User: What is the target, and where does the binder sit on it? These are the sequences.

Target: MAFSKENYLTEMKSMVDKAIEKLKAEKPEYVIYTVSIWTDPNAGSSSINFDSRQNSIHEVQQSNAFDKEEYEDLIEEGDLEGAELFKPETWIQRNCNPANFELRDFEEVTHADFPINWEYQKGGKCWSQLQPALTEIGNYTFNKIQEMQMDPDFELAINSKKDWYDKIWKLA

Starting binder: MRLDFGPNIFVLEENGEFRLFIDPLYLEPKGIQPISDGRYSVFKLPEDRKERRKIIKNLKLLDKEERAQ

The two are predicted to dock like this:
């Protein structure tokens, strides 16, 4: 099996189109705060995920409450270097983890053409082919999503080798 | 609750139990043998909060170092 950019783009655009139609049909009043599109080159699958501002605030509060407790405990224990890893200046402002999105795995697709365990087999070199194609899908999705209700602080993100929330599109 | 330390590592907390999930690809360059358990190697973190914190600090530090590259 070998990666086909043409097949990948077709599969991803179909997934995005289905997701937008499903969102319009099932949740017409949903205000989109964040869209995440990610591809797992080892599983040979992709998903599109949506989050609301309200859910993002909730997830941020939980994550920052955890960091706050660790920070305070480390200060009390005298571990000032450890405390620096959890200090308030490092707390997040937006939920960027699609696993915690309100509409996680809203649509998914399997890429039959992906080599088995593609990233593992190529030591991450698969991303030289995948990243440009996924970026095209980001552009496609950003243009299509303009017909939906979007939060003023809307962001669309795709993943990369290093991060689930890497390249970002924002409203002007 | 889920705590992420980059795209390859996360900690999941359920009912006070913390489990560490690591993508095997991240482990192979470090000489650690992957455990065949779906996509992730899974490790139960210590129940003792102070011992668990040492591990979580190291994960935060590793994430910070990788982002700096």
């Amino acid at each position: 099996m070998a990666f086909s950019k043409e097949n990948y783009l077709t599969e991803m655009k179909s997934m995005v189109d289905k997701a937008i139609e499903k969102l319009k049909a099932e949740k017409p009043e949903y205000v989109i705060y964040t869209v995440s599109i990610w591809t797992d080159p080892n599983a040979g699958s992709s998903s599109i995920n949506f989050d609301s501002r309200q859910n993002s605030i909730h997830e941020v509060q939980q994550s920052n409450a955890f960091d706050k407790e660790e920070y305070e405990d480390l200060i009390e224990e005298g571990d000032l270097e450890g405390a620096e890893l959890f200090k308030p200046e490092t707390w997040i402002q937006r939920n960027c983890n699609p696993a915690n999105f309100e509409l996680r795995d809203f649509e998914e697709v399997t890429h039959a053409d992906f080599p088995i365990n593609w990233e593992y087999q190529k030591g991450g070199k698969c991303w030289s082919q995948l990243q440009p194609a996924l970026t095209e899908i980001g552009n496609y999705t950003f243009n299509k999503i303009q017909e939906m209700q979007m939060d003023p602080d809307f962001e669309l993100a795709i993943n990369s080798k290093k991060d689930w929330y890497d390249k970002i599109w924002k409203l002007a | 609750m889920r705590l992420d330390f980059g795209p390859n590592i996360f900690v999941l907390e359920e009912n006070g139990e913390f489990r560490l999930f690591i993508d095997p690809l991240y482990l192979e360059p470090k000489g650690i043998q992957p455990i065949s358990d779906g996509r992730y190697s899974v490790f139960k973190l210590p129940e003792d909060r102070k011992e668990r914190r040492k591990i979580i600090k190291n994960l935060k530090l590793l994430d910070k170092e990788e982002r700096a590259q």

Reply: The target is a large polyvalent protein associated domain-containing protein from Bacteroidota, or possibly one domain of it. Its site combines nonpolar helical residues (F66, L74, L85, F86, Y120), an acidic stretch (E70, D73, E77), strand residue D40, and loops bearing N97 and W164. The binder is a 69-residue minibinder. All structures and outcomes here are computed predictions, untested by experiment.

User: With the start as the working design, what do L3F, F18I and R49L do?

Reply: Predicted affinity falls. Binder strand residues L3 and F18 rest against target F66, while R49, in the second helix, forms salt bridges with target E69, E70 and D73. Leucine cannot pair with those acids, a plausible cost, but the variant cannot be placed reliably, so its contacts are unknown.

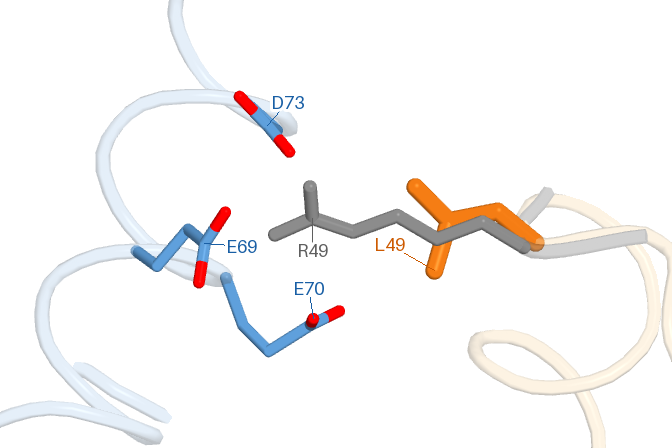
R49L is overlaid on the earlier pose, with the old side chain gray, the new one orange, and target E69, E70 and D73 blue. Throughout, dashed lines are the polar contacts of just the one model drawn; the text follows the consensus of the predictions, so the two can differ.

User: What about R39K with R67Y?

Reply: The pair is expected to reduce affinity. Binder loop residue R39 pairs with target D40, and helical R67 with target D163. Lysine keeps the charge with less reach, and tyrosine removes it. With no dependable pose, either could be responsible.

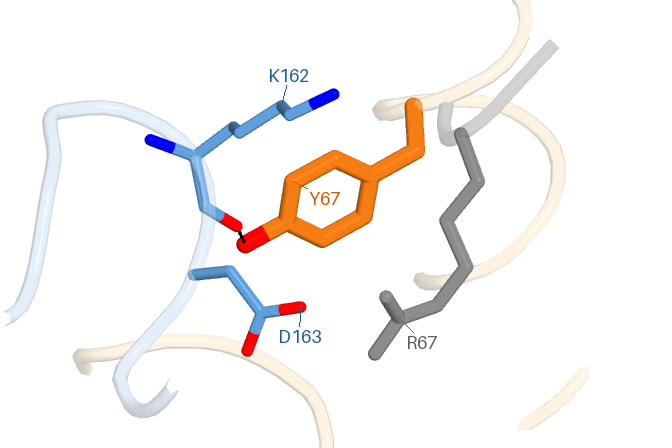
R67Y is shown beside target K162 and D163.

User: And L25Y with R53Y?

Reply: This variant is predicted to bind worse, and its placement is uncertain. In the binder's first helix, L25 touches target Y120. In the second, R53 lies against target L74 and pairs with the acidic stretch. Tyrosines may crowd the former spot and forfeit attraction at the latter.

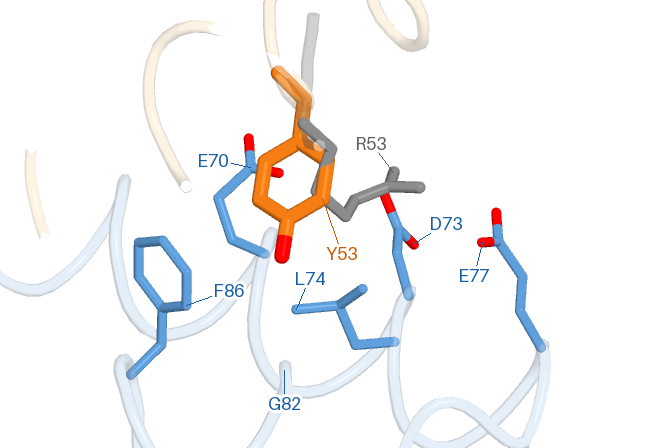
R53Y appears with target E70, D73, L74 and E77.

User: How do K60Y, E66S and R67Y fare?

Reply: Predicted affinity falls sharply. All sit in the binder's second helix: K60 pairs with target D67 and covers target L85 and F86, E66 grazes target K162, and R67 pairs with target D163. Removing these charges may matter, though no clear pose emerges.

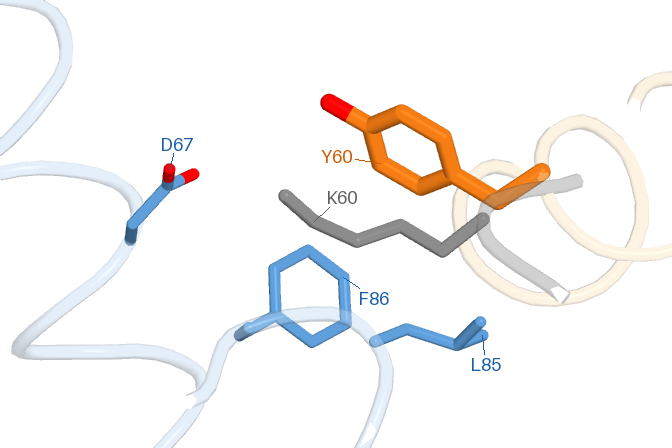
K60Y is drawn with target D67, L85 and F86.

User: What happens with P29D and K57I?

Reply: Predicted affinity rises, and both mutations enter the working design. In the binder's second helix, K57 pairs with target D79 and touches target L74, G82 and F86; I57 instead nestles against target L85 and F86, a natural setting for a branched hydrocarbon. In the first helix, D29 meets target Y120, where proline has no steady partner. Binder N8 also gains a hydrogen bond to target Y120, and binder K50 a salt bridge to target E77, while binder K60 loses target D67. Neither mutation can take sole credit.

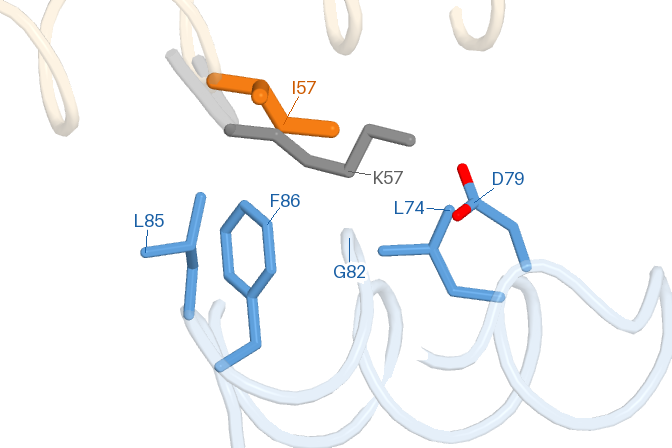
K57I is shown among target L74, D79, G82, L85 and F86.

User: What of N8I, R49Y and K60F?

Reply: Together they are predicted to be very damaging. Isoleucine cannot make a side-chain hydrogen bond from the binder's loop to target Y120, and tyrosine lacks R49's charge for target E69 and D73. Phenylalanine might suit target L85 and F86, but there is no trustworthy pose to check.

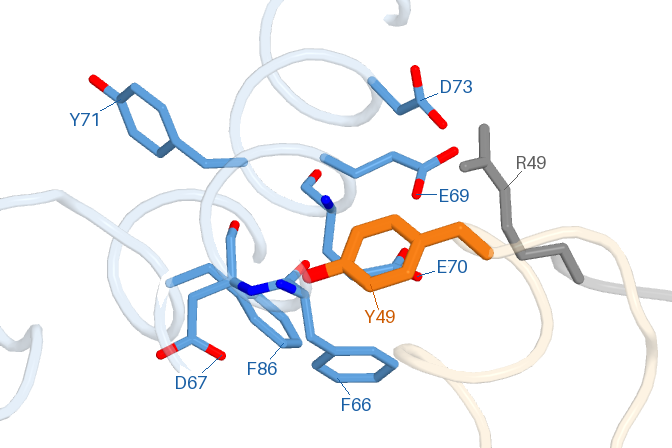
R49Y is overlaid on the earlier pose near target F66, E69, E70 and D73.

User: And D48T with I57K?

Reply: Predicted affinity falls. Binder loop position 48 has no steady contact either way. K57 regains target D79 but leaves target L85, and binder K50 loses target E77. Although other contacts form, this suggests that nonpolar packing at 57 is worth more than the salt bridge.

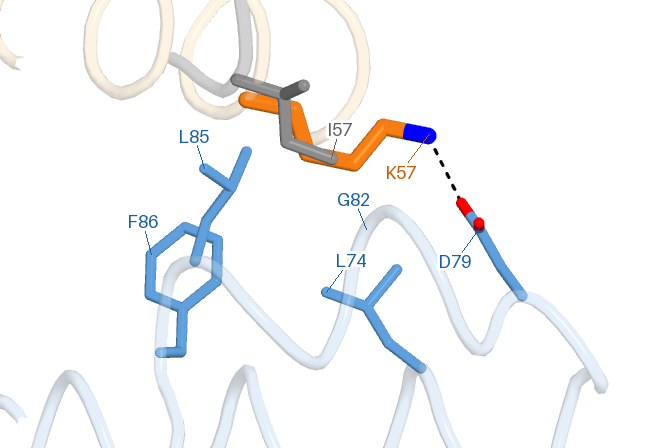
I57K appears with target D79, G82, L85 and F86.

User: What do R49S and L61V do?

Reply: They are expected to reduce affinity greatly. Both shorten side chains on the binder's second helix, so serine may fall short of target E69 and D73, and valine of target L85. The new arrangement is unresolved.

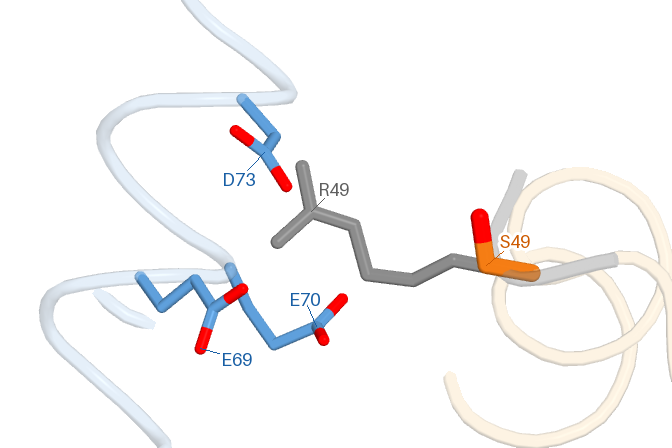
R49S is drawn with target E69, E70 and D73.

User: How about F18W, G38A and R49K?

Reply: These are predicted to be tolerated, with about the same affinity, so the working design stays. Binder W18 still meets target F66, K49 keeps the salt bridges to target E69 and D73, and loop position 38 remains without a steady partner. Preserved chemistry probably explains this, though binder I56 loses target F86.

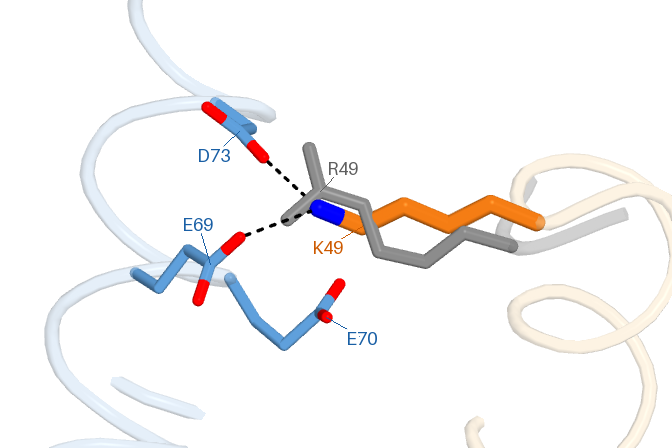
R49K is shown beside target E69, E70 and D73.

User: And R49Y with Q69F?

Reply: The variant is predicted to bind much worse, with no reliable placement. The binder's terminal Q69 only brushes target K162, so losing R49's salt bridges seems the likelier cause, though the trial does not separate them.

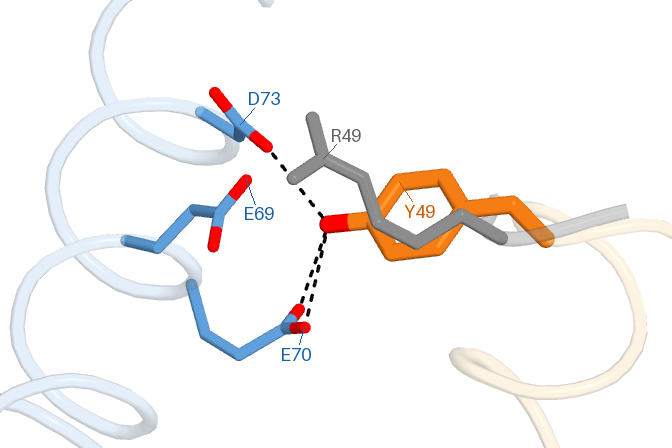
R49Y appears with target E69, E70 and D73.

User: What follows from D4P, L25D and I56L?

Reply: Predicted affinity falls steeply. Binder D4 hydrogen-bonds to target N97, L25 touches target N42, N117 and Y120, and helical I56 meets target F86. Proline may distort the first strand, and aspartate puts charge in a packing position, but the resulting contacts are uncertain.

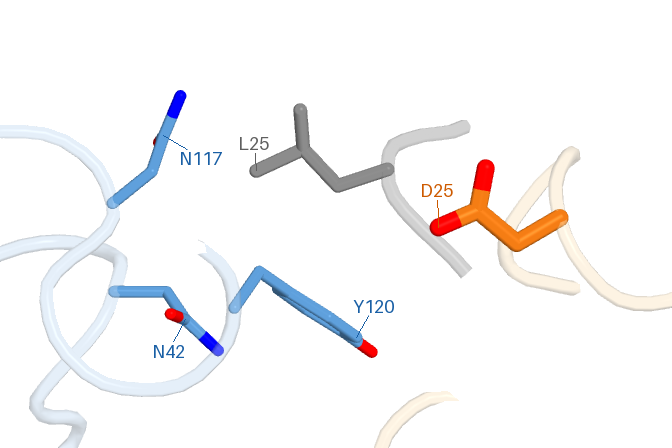
L25D is overlaid on the earlier pose beside target N42, N117 and Y120.

User: What about D29L, I57L and R67Y?

Reply: This set is predicted to be highly damaging. It alters the binder side chains facing target Y120, L85 and F86, and removes the charge that pairs R67 with target D163. Without a credible pose, shape and charge effects cannot be told apart.

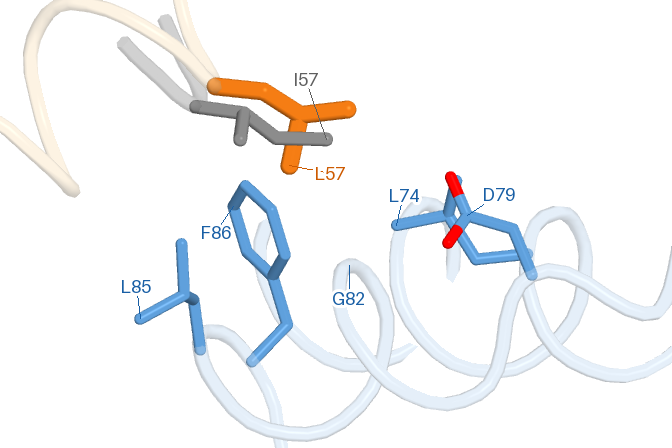
I57L is drawn with target L74, L85 and F86.

User: And G6I with P7V?

Reply: They are expected to reduce affinity. In this binder loop, V7 keeps proline's contact with target W164, while I6 loses glycine's faint one. Binder N8 and D29 both lose target Y120, perhaps because replacing glycine and proline reshapes the backbone.

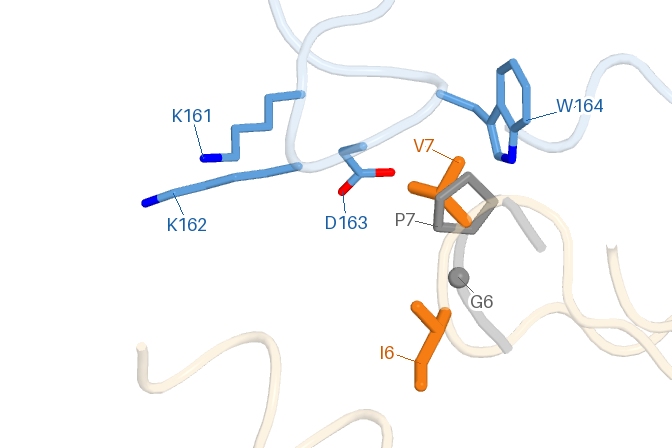
P7V and G6I are shown with target K161, K162, D163 and W164.

User: How do P7F and F18W fare?

Reply: They are expected to enhance affinity, and both join the working design. Where binder P7 touches only target W164, the larger F7 ring lies along the target loop from K161 to W164. Binder W18 retains target F66, while binder I56 loses target F86. Since F18W also appears in a neutral trial, F7 is the likelier contributor, though it is never tested alone.

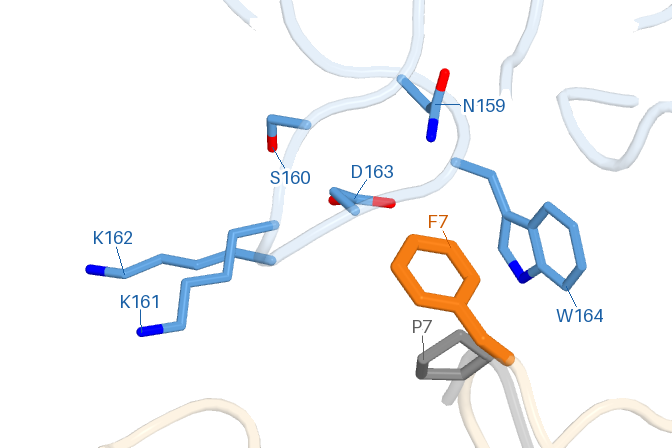
P7F appears beside the target loop from N159 to W164.

User: What do L25E, R49Y and L61F do?

Reply: Predicted affinity falls a long way, and the pose is doubtful. Binder position 25 gains charge near target N117 and Y120, 49 loses charge near the target's acids, and 61 gains bulk near target L85. Any could contribute.

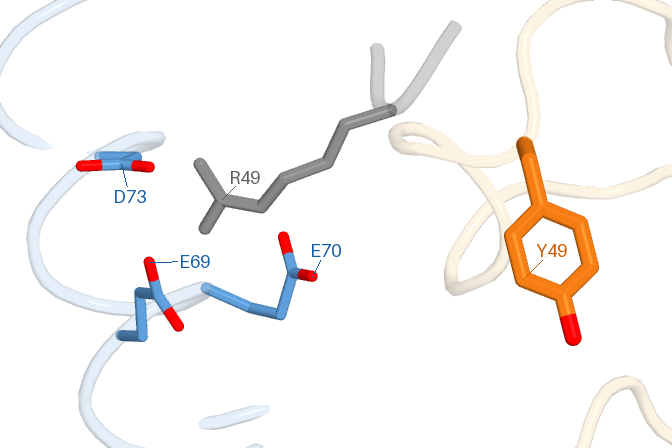
R49Y is overlaid on the earlier pose near target E69, E70 and D73.

User: And D4I with R53E?

Reply: This variant is predicted to bind far worse. Binder I4 still touches target N97 but loses the hydrogen bond. E53 keeps its packing, yet replaces salt bridges with negative charge near target E70, D73 and E77, making repulsion likely. Binder D23 also approaches the like-charged target D40, and binder I57 loses target L85.

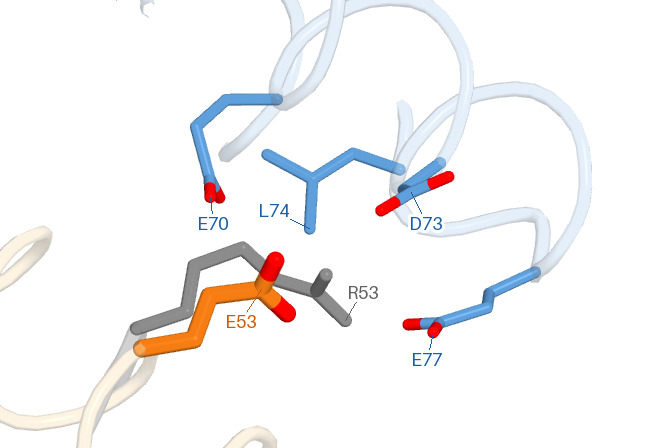
R53E is drawn with target E70, D73, L74 and E77.

User: What about P24N, R49H and K64I?

Reply: Predicted affinity rises, making this the working design. Binder H49 trades arginine's salt bridges for a hydrogen bond to target E70, so they appear dispensable. Helical binder positions 24 and 64 begin without steady contacts, and only I64 gains even a glancing one, with target L85. Binder L25 shifts from target N117 and Y120 to N42, and binder K50 loses target E77. These contacts do not readily explain the gain.

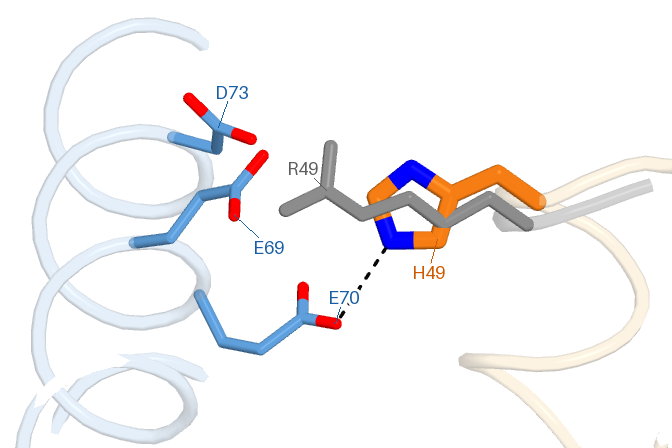
R49H is shown beside target E69, E70 and D73.

User: Which design is best overall?

Reply: The one carrying P7F, F18W, P24N, P29D, R49H, K57I and K64I. It is predicted to bind far better than the start, with a confidently modelled interface.

Its sequence: MRLDFGFNIFVLEENGEWRLFIDNLYLEDKGIQPISDGRYSVFKLPEDHKERRKIIINLKLLDIEERAQ

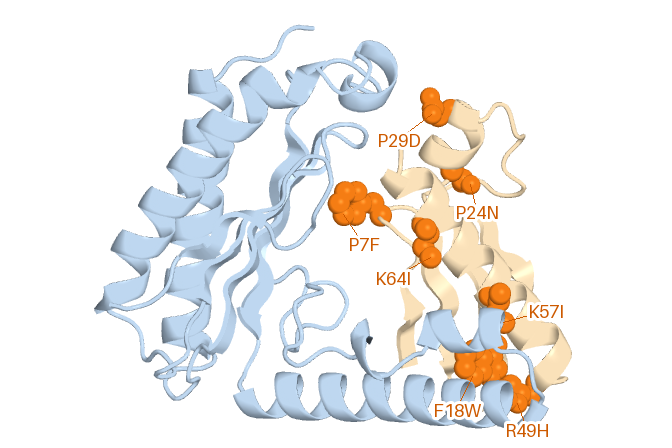
The whole complex shows the target pale blue, the binder pale orange, and side chains that differ from the start as orange spheres.

User: What does this target want from a binder?

Reply: The predictions favor nonpolar cover for the target's helices: binder M1, L3 and an aromatic residue at 18 against target F66, and binder I57, L61 and the hydrocarbon stem of K60 over the target's L85 and F86 patch. They also favor designs with an aromatic ring at binder 7 beside target W164, and with binder D29 against target Y120.

Among polar contacts, they favor keeping binder D4 for target N97, binder R39 for target D40, and binder R53 for target E70 and E77. Binder 49 appears to suit arginine, lysine or histidine, all able to engage the target's acids.

Variants predicted to bind worse carry leucine, serine or tyrosine at binder 49, acids or tyrosine at 25 or 53, aromatics at 60, or tyrosine at 67. Those are choices to avoid, with the caution that each is seen only alongside other mutations.